Client: How does a small protein grip a surface where acidic side chains lie among isoleucines and aromatic rings? That is the problem at this site, a patch of strands and loops on a BC1872 family protein from Bacillaceae.

The target sequence is: MNIRKIECLIAENVFGWKTTYYQNIDIISAFTEDEEISIPDHFSPTSDITDSWKVIKELRYKGIYVTIDSMNCTVTAFVMKEDQTPPYNYRSTLATEQCESIEMNDLPLKICLVALKSLGVNVEGIVT

The starting design, a 64-residue minibinder, is: SLRELMATNVKDLSPEEKEEYKKAARDLYFELRDEGKPKMVDLVLKVMRYNSGDLGVNVDTFFN

This is the structural model for those sequences.
């Protein structure tokens, strides 16, 4: 699994940041609104739950909601749709990820994967 | 600029160019600190730490 690529895709597709890899010093940077930061030192949404929560918040601004099911150890991204008949408002699932263990230690990573999938980003070649 | 520091391969620099690079990094460090941009200051430190052997600097004292 290519963690660096996932974090770059999150920075670019969720936050609209430009990322650059400086091969000579092996640093990935992202330019936010007016500050250049280092990935993963200043933004690591695949491992830091605080940073993965920022991903959830940004998805909410896009109308995409995330639920975490601690019983089934799953993360689900969905949108709300309206209907003329009951239940009038319902969830339409965009993506679901399963944590690998009951400890859910990979929850930040799974949040990132559902985020990318919910935005239509193909992650299949990256996660293998 | 920070991007210029990060993009430059210091192994390609002459001794004179290395001195210019070190001066530029030091000037940028204090400028970014005064602007209240600690994450960019951290990036300058990271760049200089990576290049410290080639530049002949001790990053722990270089910005004093």
């Amino acid at each position: 699994m290519n963690i660096r690529k996932i974090e770059c895709l999150i920075a670019e597709n969720v936050f609209g940041w430009k990322t650059t890899y400086y091969q000579n010093i092996d640093i990935i940077s992202a330019f936010t609104e007016d500050e250049e930061i280092s990935i993963p030192d200043h933004f690591s949404p695949t491992s830091d739950i605080t940073d993965s929560w920022k991903v959830i918040k940004e998805l909410r601004y896009k109308g995409i909601y995330v639920t975490i099911d601690s019983m089934n150890c799953t993360v689900t991204a969905f949108v709300m749709k309206e209907d003329q008949t009951p239940p009038y408002n319902y969830r339409s699932t965009l993506a679901t990820e399963q944590c690998e263990s009951i400890e859910m230690n990979d929850l930040p990573l799974k949040i990132c994967l559902v985020a990318l999938k919910s935005l239509g980003v193909n992650v299949e070649g990256i996660v293998t | 600029s920070l991007r210029e520091l990060m993009a430059t391969n210091v192994k390609d620099l002459s001794p004179e160019e290395k001195e210019e690079y070190k001066k530029a990094a030091r000037d940028l460090y204090f400028e970014l600190r005064d602007e209240g941009k600690p994450k960019m200051v951290d990036l300058v430190l990271k760049v200089m730490r990576y290049n410290s052997g080639d530049l002949g600097v001790n990053v722990d004292t270089f910005f004093n």

Consultant: It has to cover the greasy groups while accommodating the charges beside them. All the structures and outcomes here are computed, not measured. The binder mainly uses helices 1 and 3. Helix 1 meets target Y22, N24, I25 and E36, while helix 3 reaches from target N24 and I25 across to E35 and H42. Each round is compared with the parent sequence, the best design so far.

Client: Round one is L2R, in helix 1, where the leucine only grazes target E36. Does it leave binding intact?

Consultant: No, it is predicted to impair binding. Arginine near a glutamate sounds attractive, but the variant has no reliable docked position, so the cause is unclear. The starting design remains the parent sequence.

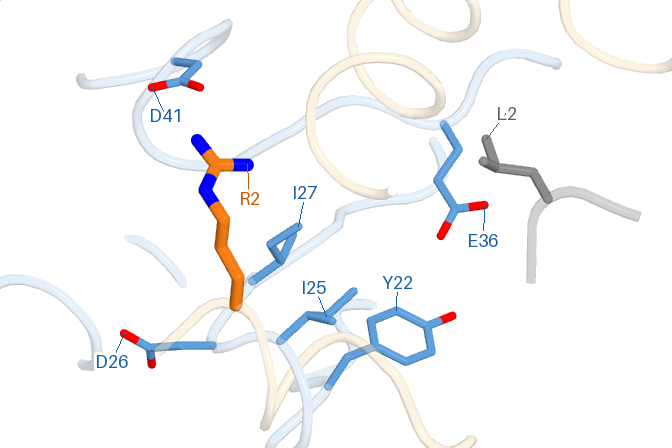
L2R laid onto the earlier design's pose near target Y22 and E36, with the old side chain gray, the new one orange and target residues blue. In every panel, a dashed line is a polar contact in that particular model; the text follows the consensus of the predictions, so the two can differ.

Client: In helix 3, L43 rests against target E36, I37 and S38. What is the expected affinity change for L43F?

Consultant: A decrease, so leucine stays. The model cannot settle on a pose. A rigid ring may be awkward to fit against that stretch of strand.

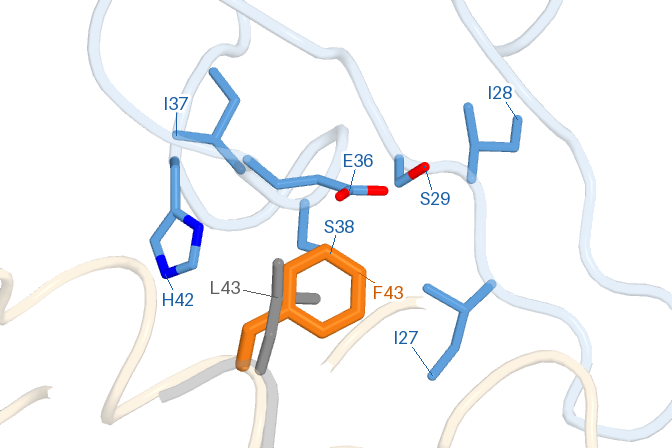
L43F with target E36, I37 and S38.

Client: Y50, in helix 3, lies against target N24 and I25 and hydrogen-bonds to the N24 backbone. Could Y50H weaken the interaction?

Consultant: Unlikely; predicted binding stays similar. Histidine packs on target I25 and bonds to that residue's backbone instead. One polar ring seems able to stand in for another, but with no gain, tyrosine is kept.

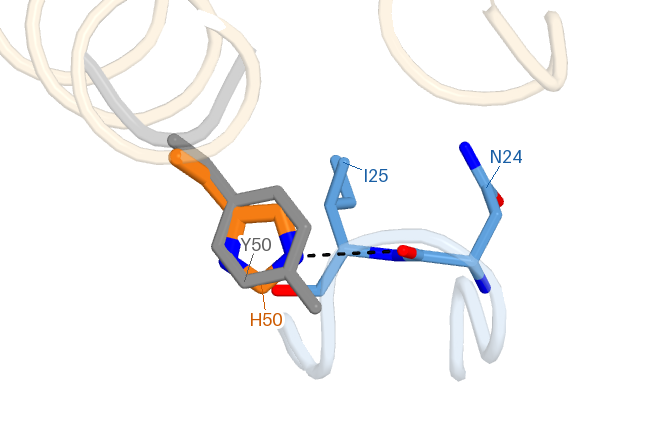
Y50H with target N24 and I25.

Client: Next come R3P, A7P and V47G together. R3 in helix 1 forms a salt bridge with target E36, A7 in a loop touches target Y22, and V47 in helix 3 touches target I25. Does binding survive?

Consultant: No, it is predicted to suffer badly, with no dependable pose, and all three are dropped. Proline removes a backbone hydrogen-bond donor and glycine loosens helices, so the binder's own shape may be disturbed. No single substitution can be blamed.

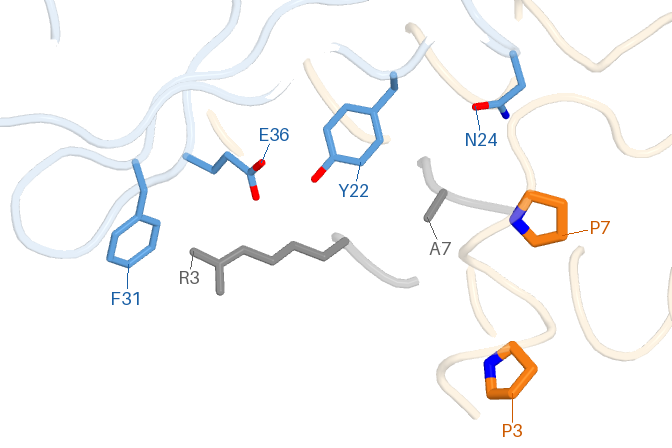
R3P and A7P laid onto the earlier design's pose near target Y22 and E36.

Client: M40, in helix 3, lies across target E35 and E36. What should M40I do to affinity?

Consultant: Lower it, the prediction says, so methionine stays. The placement of this variant is uncertain. Isoleucine branches close to the backbone and may not follow the glutamates' carbon stems as a flexible methionine can.

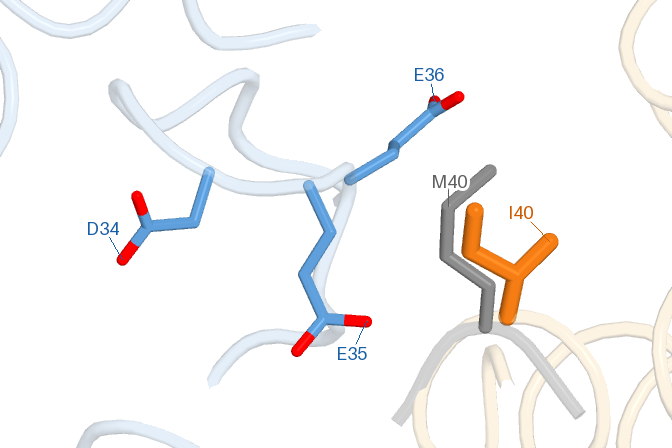
M40I with target D34, E35 and E36.

Client: Could V47W weaken the interaction, given the valine's contact with target I25?

Consultant: Probably not; computed binding is about the same, and the parent sequence stands. Tryptophan also packs on target I25. Binder K46 gains packing on target D41, while binder M6 loses its backbone hydrogen bond to target N24. There appears to be room for bulk here, but no reward.

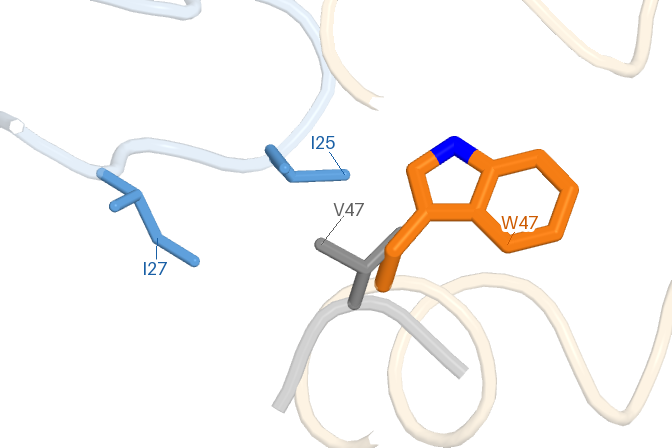
V47W with target I25 and I27.

Client: R3M replaces the arginine that pairs with target E36. Does that leave binding intact?

Consultant: Yes, and it is predicted to improve it. The salt bridge goes, and methionine packs on target F31. An exposed ion pair competes with water, so covering an aromatic ring may be worth more. R3M enters the parent sequence.

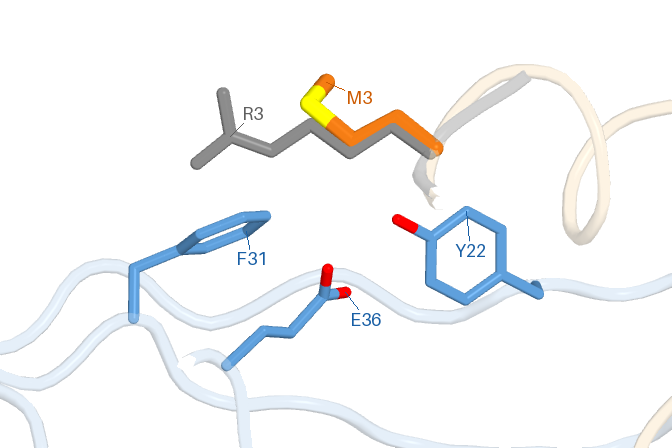
R3M with target Y22, F31 and E36.

Client: On that new parent, what change is expected from L43M, at the leucine touching target E36, I37 and S38?

Consultant: A large decrease in predicted affinity, so it is not adopted. Methionine touches the same three residues, and the contacts do not explain the loss.

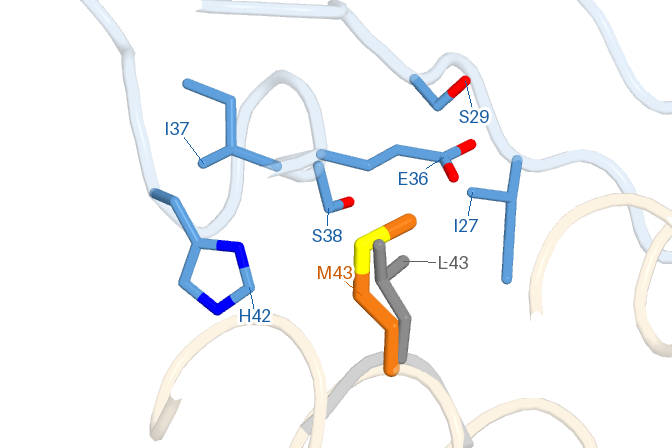
L43M with target E36, I37 and S38.

Client: Now take M3A, L43F and Y50A. M3 covers target F31, L43 meets target E36 through S38, and Y50 packs on target N24 and I25, bonding to the N24 backbone. Could the set weaken binding?

Consultant: Yes, severely in the prediction, and it is discarded. No convincing complex emerges. The alanines remove contact surface and L43F was unfavorable alone earlier, but their shares cannot be separated.

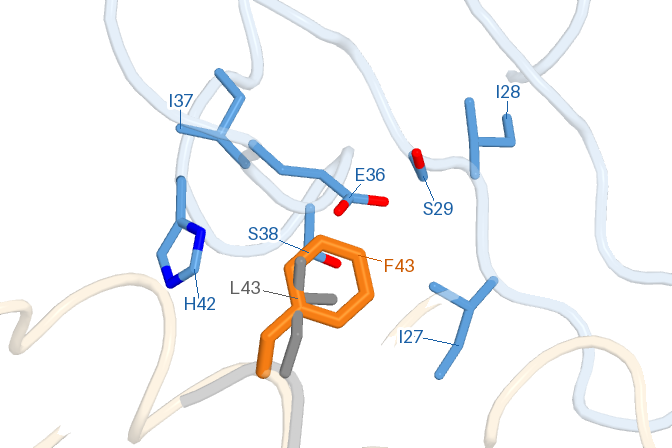
L43F with target E36, I37 and S38.

Client: The next round combines L2R, V47A and S52A. L2 now packs on target E36, V47 on target I25, and S52 in helix 3 has no steady partner. Is binding preserved?

Consultant: Yes, and the model has it improving. A47 still touches target I25, while R2 and A52 make no lasting target contact. Binder S1 gains hydrogen bonds to target Y22 and E36 and packs on F31. Binder M3 leaves target F31, and binder M6 loses its Y22 packing and its backbone bond to N24.

That suggests helix 1 settles differently. L2R alone was unfavorable in the starting design, and none of the three can be given the credit. All join the parent sequence.

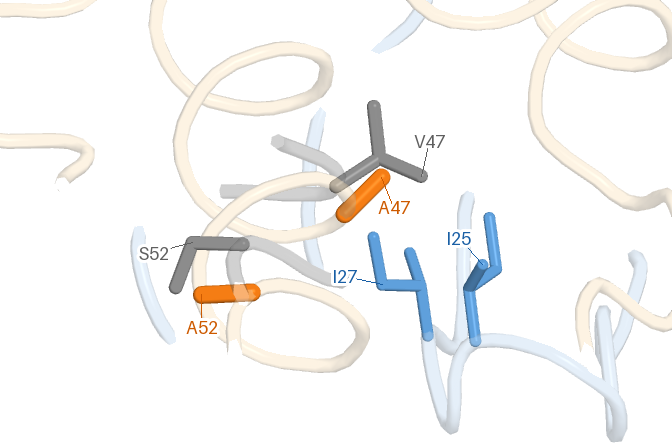
V47A and S52A with target I25 and I27.

Client: Consider P38R, M40S and K46I, all in helix 3. P38 brushes target E35. M40 packs on target E35 and E36, with a backbone hydrogen bond to E35. K46 lies on target I27 and forms a salt bridge with D41. What is the expected affinity change?

Consultant: A steep predicted fall, so none is kept. R38 bonds through its backbone to target E35, and S40 makes hydrogen bonds with E35 and E36. I46 keeps the target I27 contact but loses the salt bridge, and binder S1 loses its bond to target Y22. The new hydrogen bonds may not repay the lost packing and charge pairing.

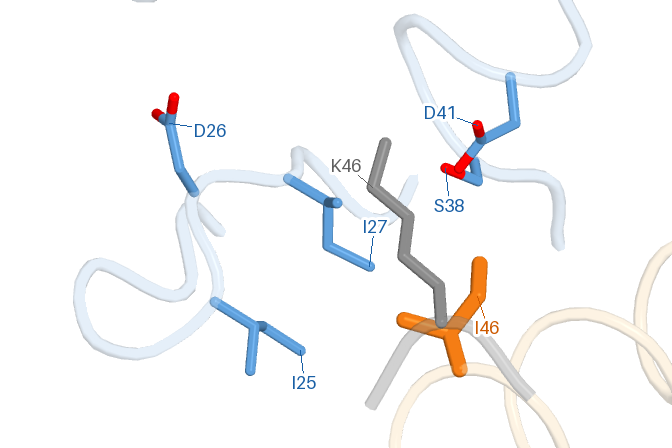
K46I with target I27 and D41.

Client: What about M40F, K46I and Y50Q? M40 and K46 have the contacts just described, and Y50 now spans target N24, I25 and D26. Could these weaken the interaction?

Consultant: Yes, they likely weaken it greatly. The prediction offers no trustworthy pose, and the parent sequence is unchanged. Three contact points change at once, so the responsibility is unresolved.

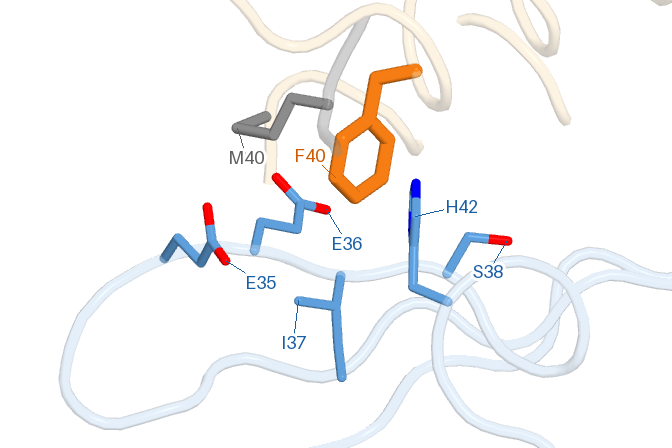
M40F with target E35, E36 and I37.

Client: E4, in helix 1, makes only a glancing contact with target Y22. Does E4D leave binding intact?

Consultant: No, modelled binding is much worse, and glutamate stays. Aspartate holds no steady target contact. It is shorter and less comfortable in a helix, which may matter, but so faint a contact hardly explains a loss this large.

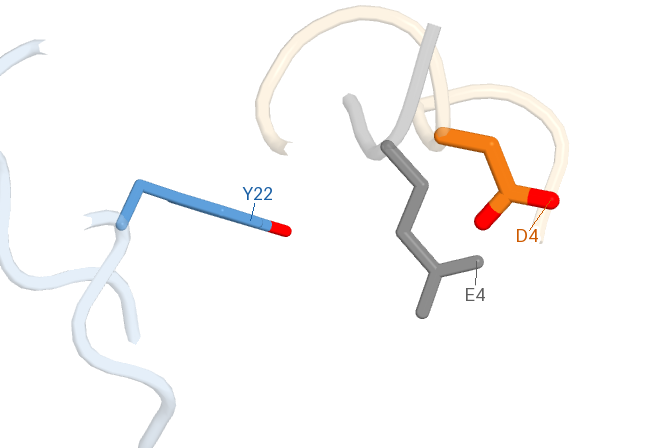
E4D with target Y22.

Client: K39, in helix 3, packs on target E35, I37 and H42, and its backbone bonds to E35. What is expected for K39E?

Consultant: A large drop in computed affinity, so lysine remains. Glutamate touches the same residues but brings a negative charge close to target E35, and binder M40 loses its backbone bond to E35. Repulsion is a plausible contributor.

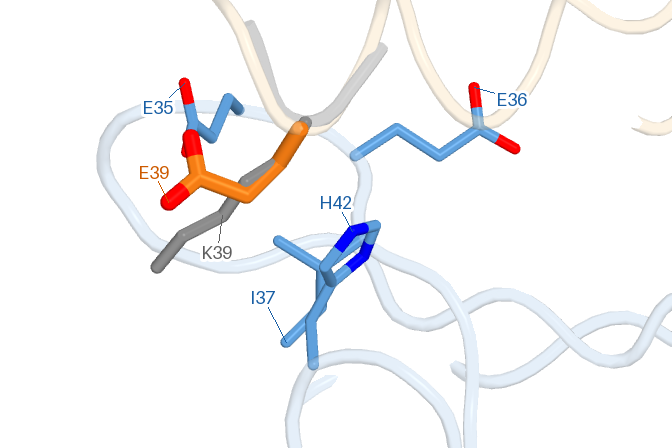
K39E with target E35, I37 and H42.

Client: M6, in helix 1, now only skims target I25. Could M6R weaken the interaction?

Consultant: Yes, it is predicted to weaken it sharply, and it is set aside. With no well-defined pose, I can only suggest that a charged group sits poorly beside that isoleucine.

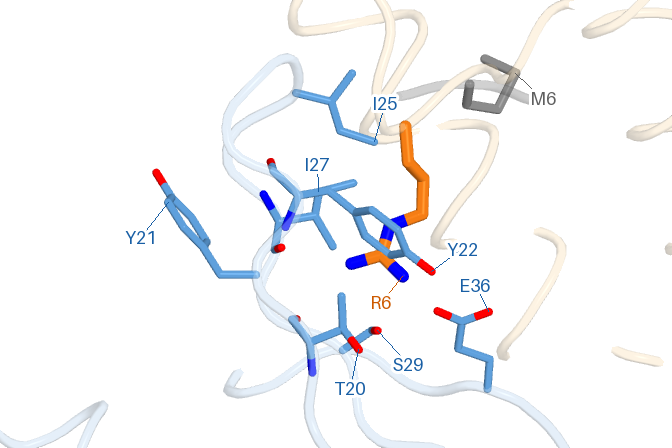
M6R laid onto the earlier design's pose near target Y22, I25 and I27.

Client: L43M comes up again on the present parent sequence, where leucine still meets target E36, I37 and S38. Does binding hold?

Consultant: Yes, and predicted binding improves. Methionine keeps those contacts and adds target I27 and H42. Binder N51 gains a hydrogen bond to the target N24 backbone, although binder K39 and M40 lose their backbone bonds to target E35, and M40 no longer packs there.

The same substitution did very badly before L2R, V47A and S52A arrived. Perhaps the smaller A47, one helical turn away, lets methionine reach farther, but that is not isolated. L43M is carried forward.

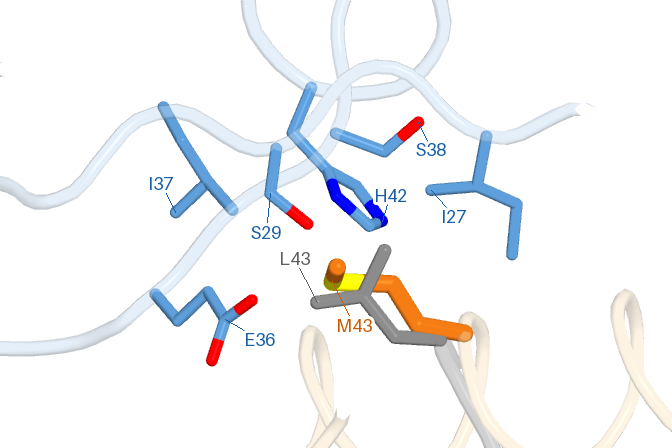
L43M with target I27, E36, I37, S38 and H42.

Client: K46 still lies on target I27 and pairs with D41. What is the expected affinity change for K46L?

Consultant: A large predicted decrease, so lysine is retained. Leucine packs on both target residues but cannot form the salt bridge. With just one substitution involved, this suggests that the charge matters and nonpolar contact alone is insufficient.

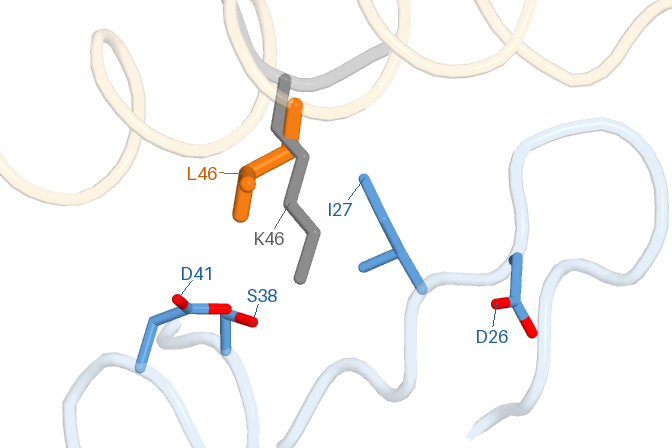
K46L with target I27 and D41.

Client: Could K39N weaken the interaction? The lysine currently packs on target E35, I37 and H42.

Consultant: Yes, heavily by the prediction, and it is not kept. Asparagine retains those neighbors and hydrogen-bonds to target E35. Elsewhere, binder E4, M43 and Y50 lose their packing on target Y22, I27 and D26, respectively. Since a neutral replacement also fares badly, lysine's positive charge or length probably matters, beyond simply avoiding repulsion.

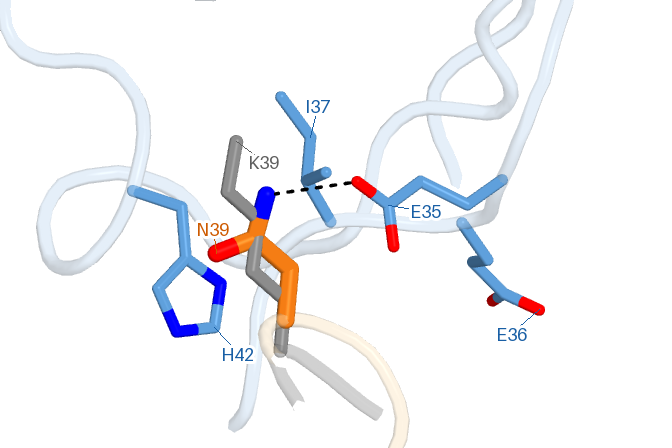
K39N with target E35, I37 and H42.

Client: Then there are T8Y, K46N and A47W. T8, in a loop, scarcely meets target N24, K46 holds target I27 and D41, and A47 touches target I25. Do they leave binding intact?

Consultant: No, they are predicted to impair it greatly, leaving no credible pose, and they are dropped. Losing the lysine fits the earlier pattern. However, tryptophan at 47 was tolerated only in a different parent, and T8Y never appears alone, so either could contribute.

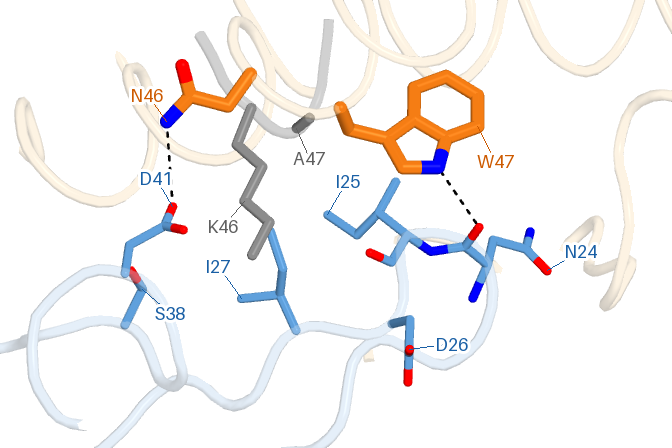
K46N and A47W with target I25, I27 and D41.

Client: Which design is best overall?

Consultant: The one carrying L2R, R3M, L43M, V47A and S52A. Its predicted binding is far better than that of the starting design, and its interface is modelled with confidence.

Its sequence is: SRMELMATNVKDLSPEEKEEYKKAARDLYFELRDEGKPKMVDMVLKAMRYNAGDLGVNVDTFFN

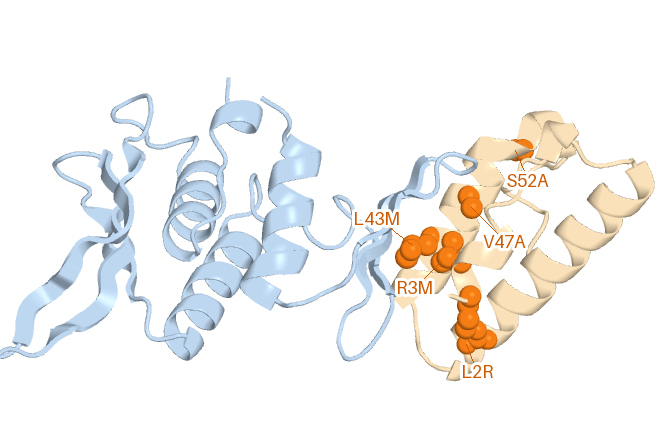
The whole final complex, with the target pale blue, the binder pale orange and side chains that differ from the start as orange spheres.

Client: So what does this target want from a binder?

Consultant: The predictions favor a helix 3 with lysines at both 39 and 46, the first beside target E35, I37 and H42, the second covering I27 and pairing with D41. Between them they favor flexible nonpolar side chains: methionine at 40 on target E36, and at 43 leucine or, in the final setting, methionine. Binder D42 adds a hydrogen bond to target H42. Near target I25, alanine suffices at 47, and a polar ring suits 50.

Toward the binder's N-terminus, they favor methionine over arginine at 3 and 6, and glutamate over aspartate at 4. In the final model, binder S1 bonds to target Y22 and E36, and binder A7 and N9 meet target N24.

They disfavor replacing either lysine, putting isoleucine at 40 or phenylalanine at 43, and adding positive charge merely because the site is acidic. Extra hydrogen bonds do not guarantee better predicted binding, and a substitution's value can reverse when the rest of the binder changes.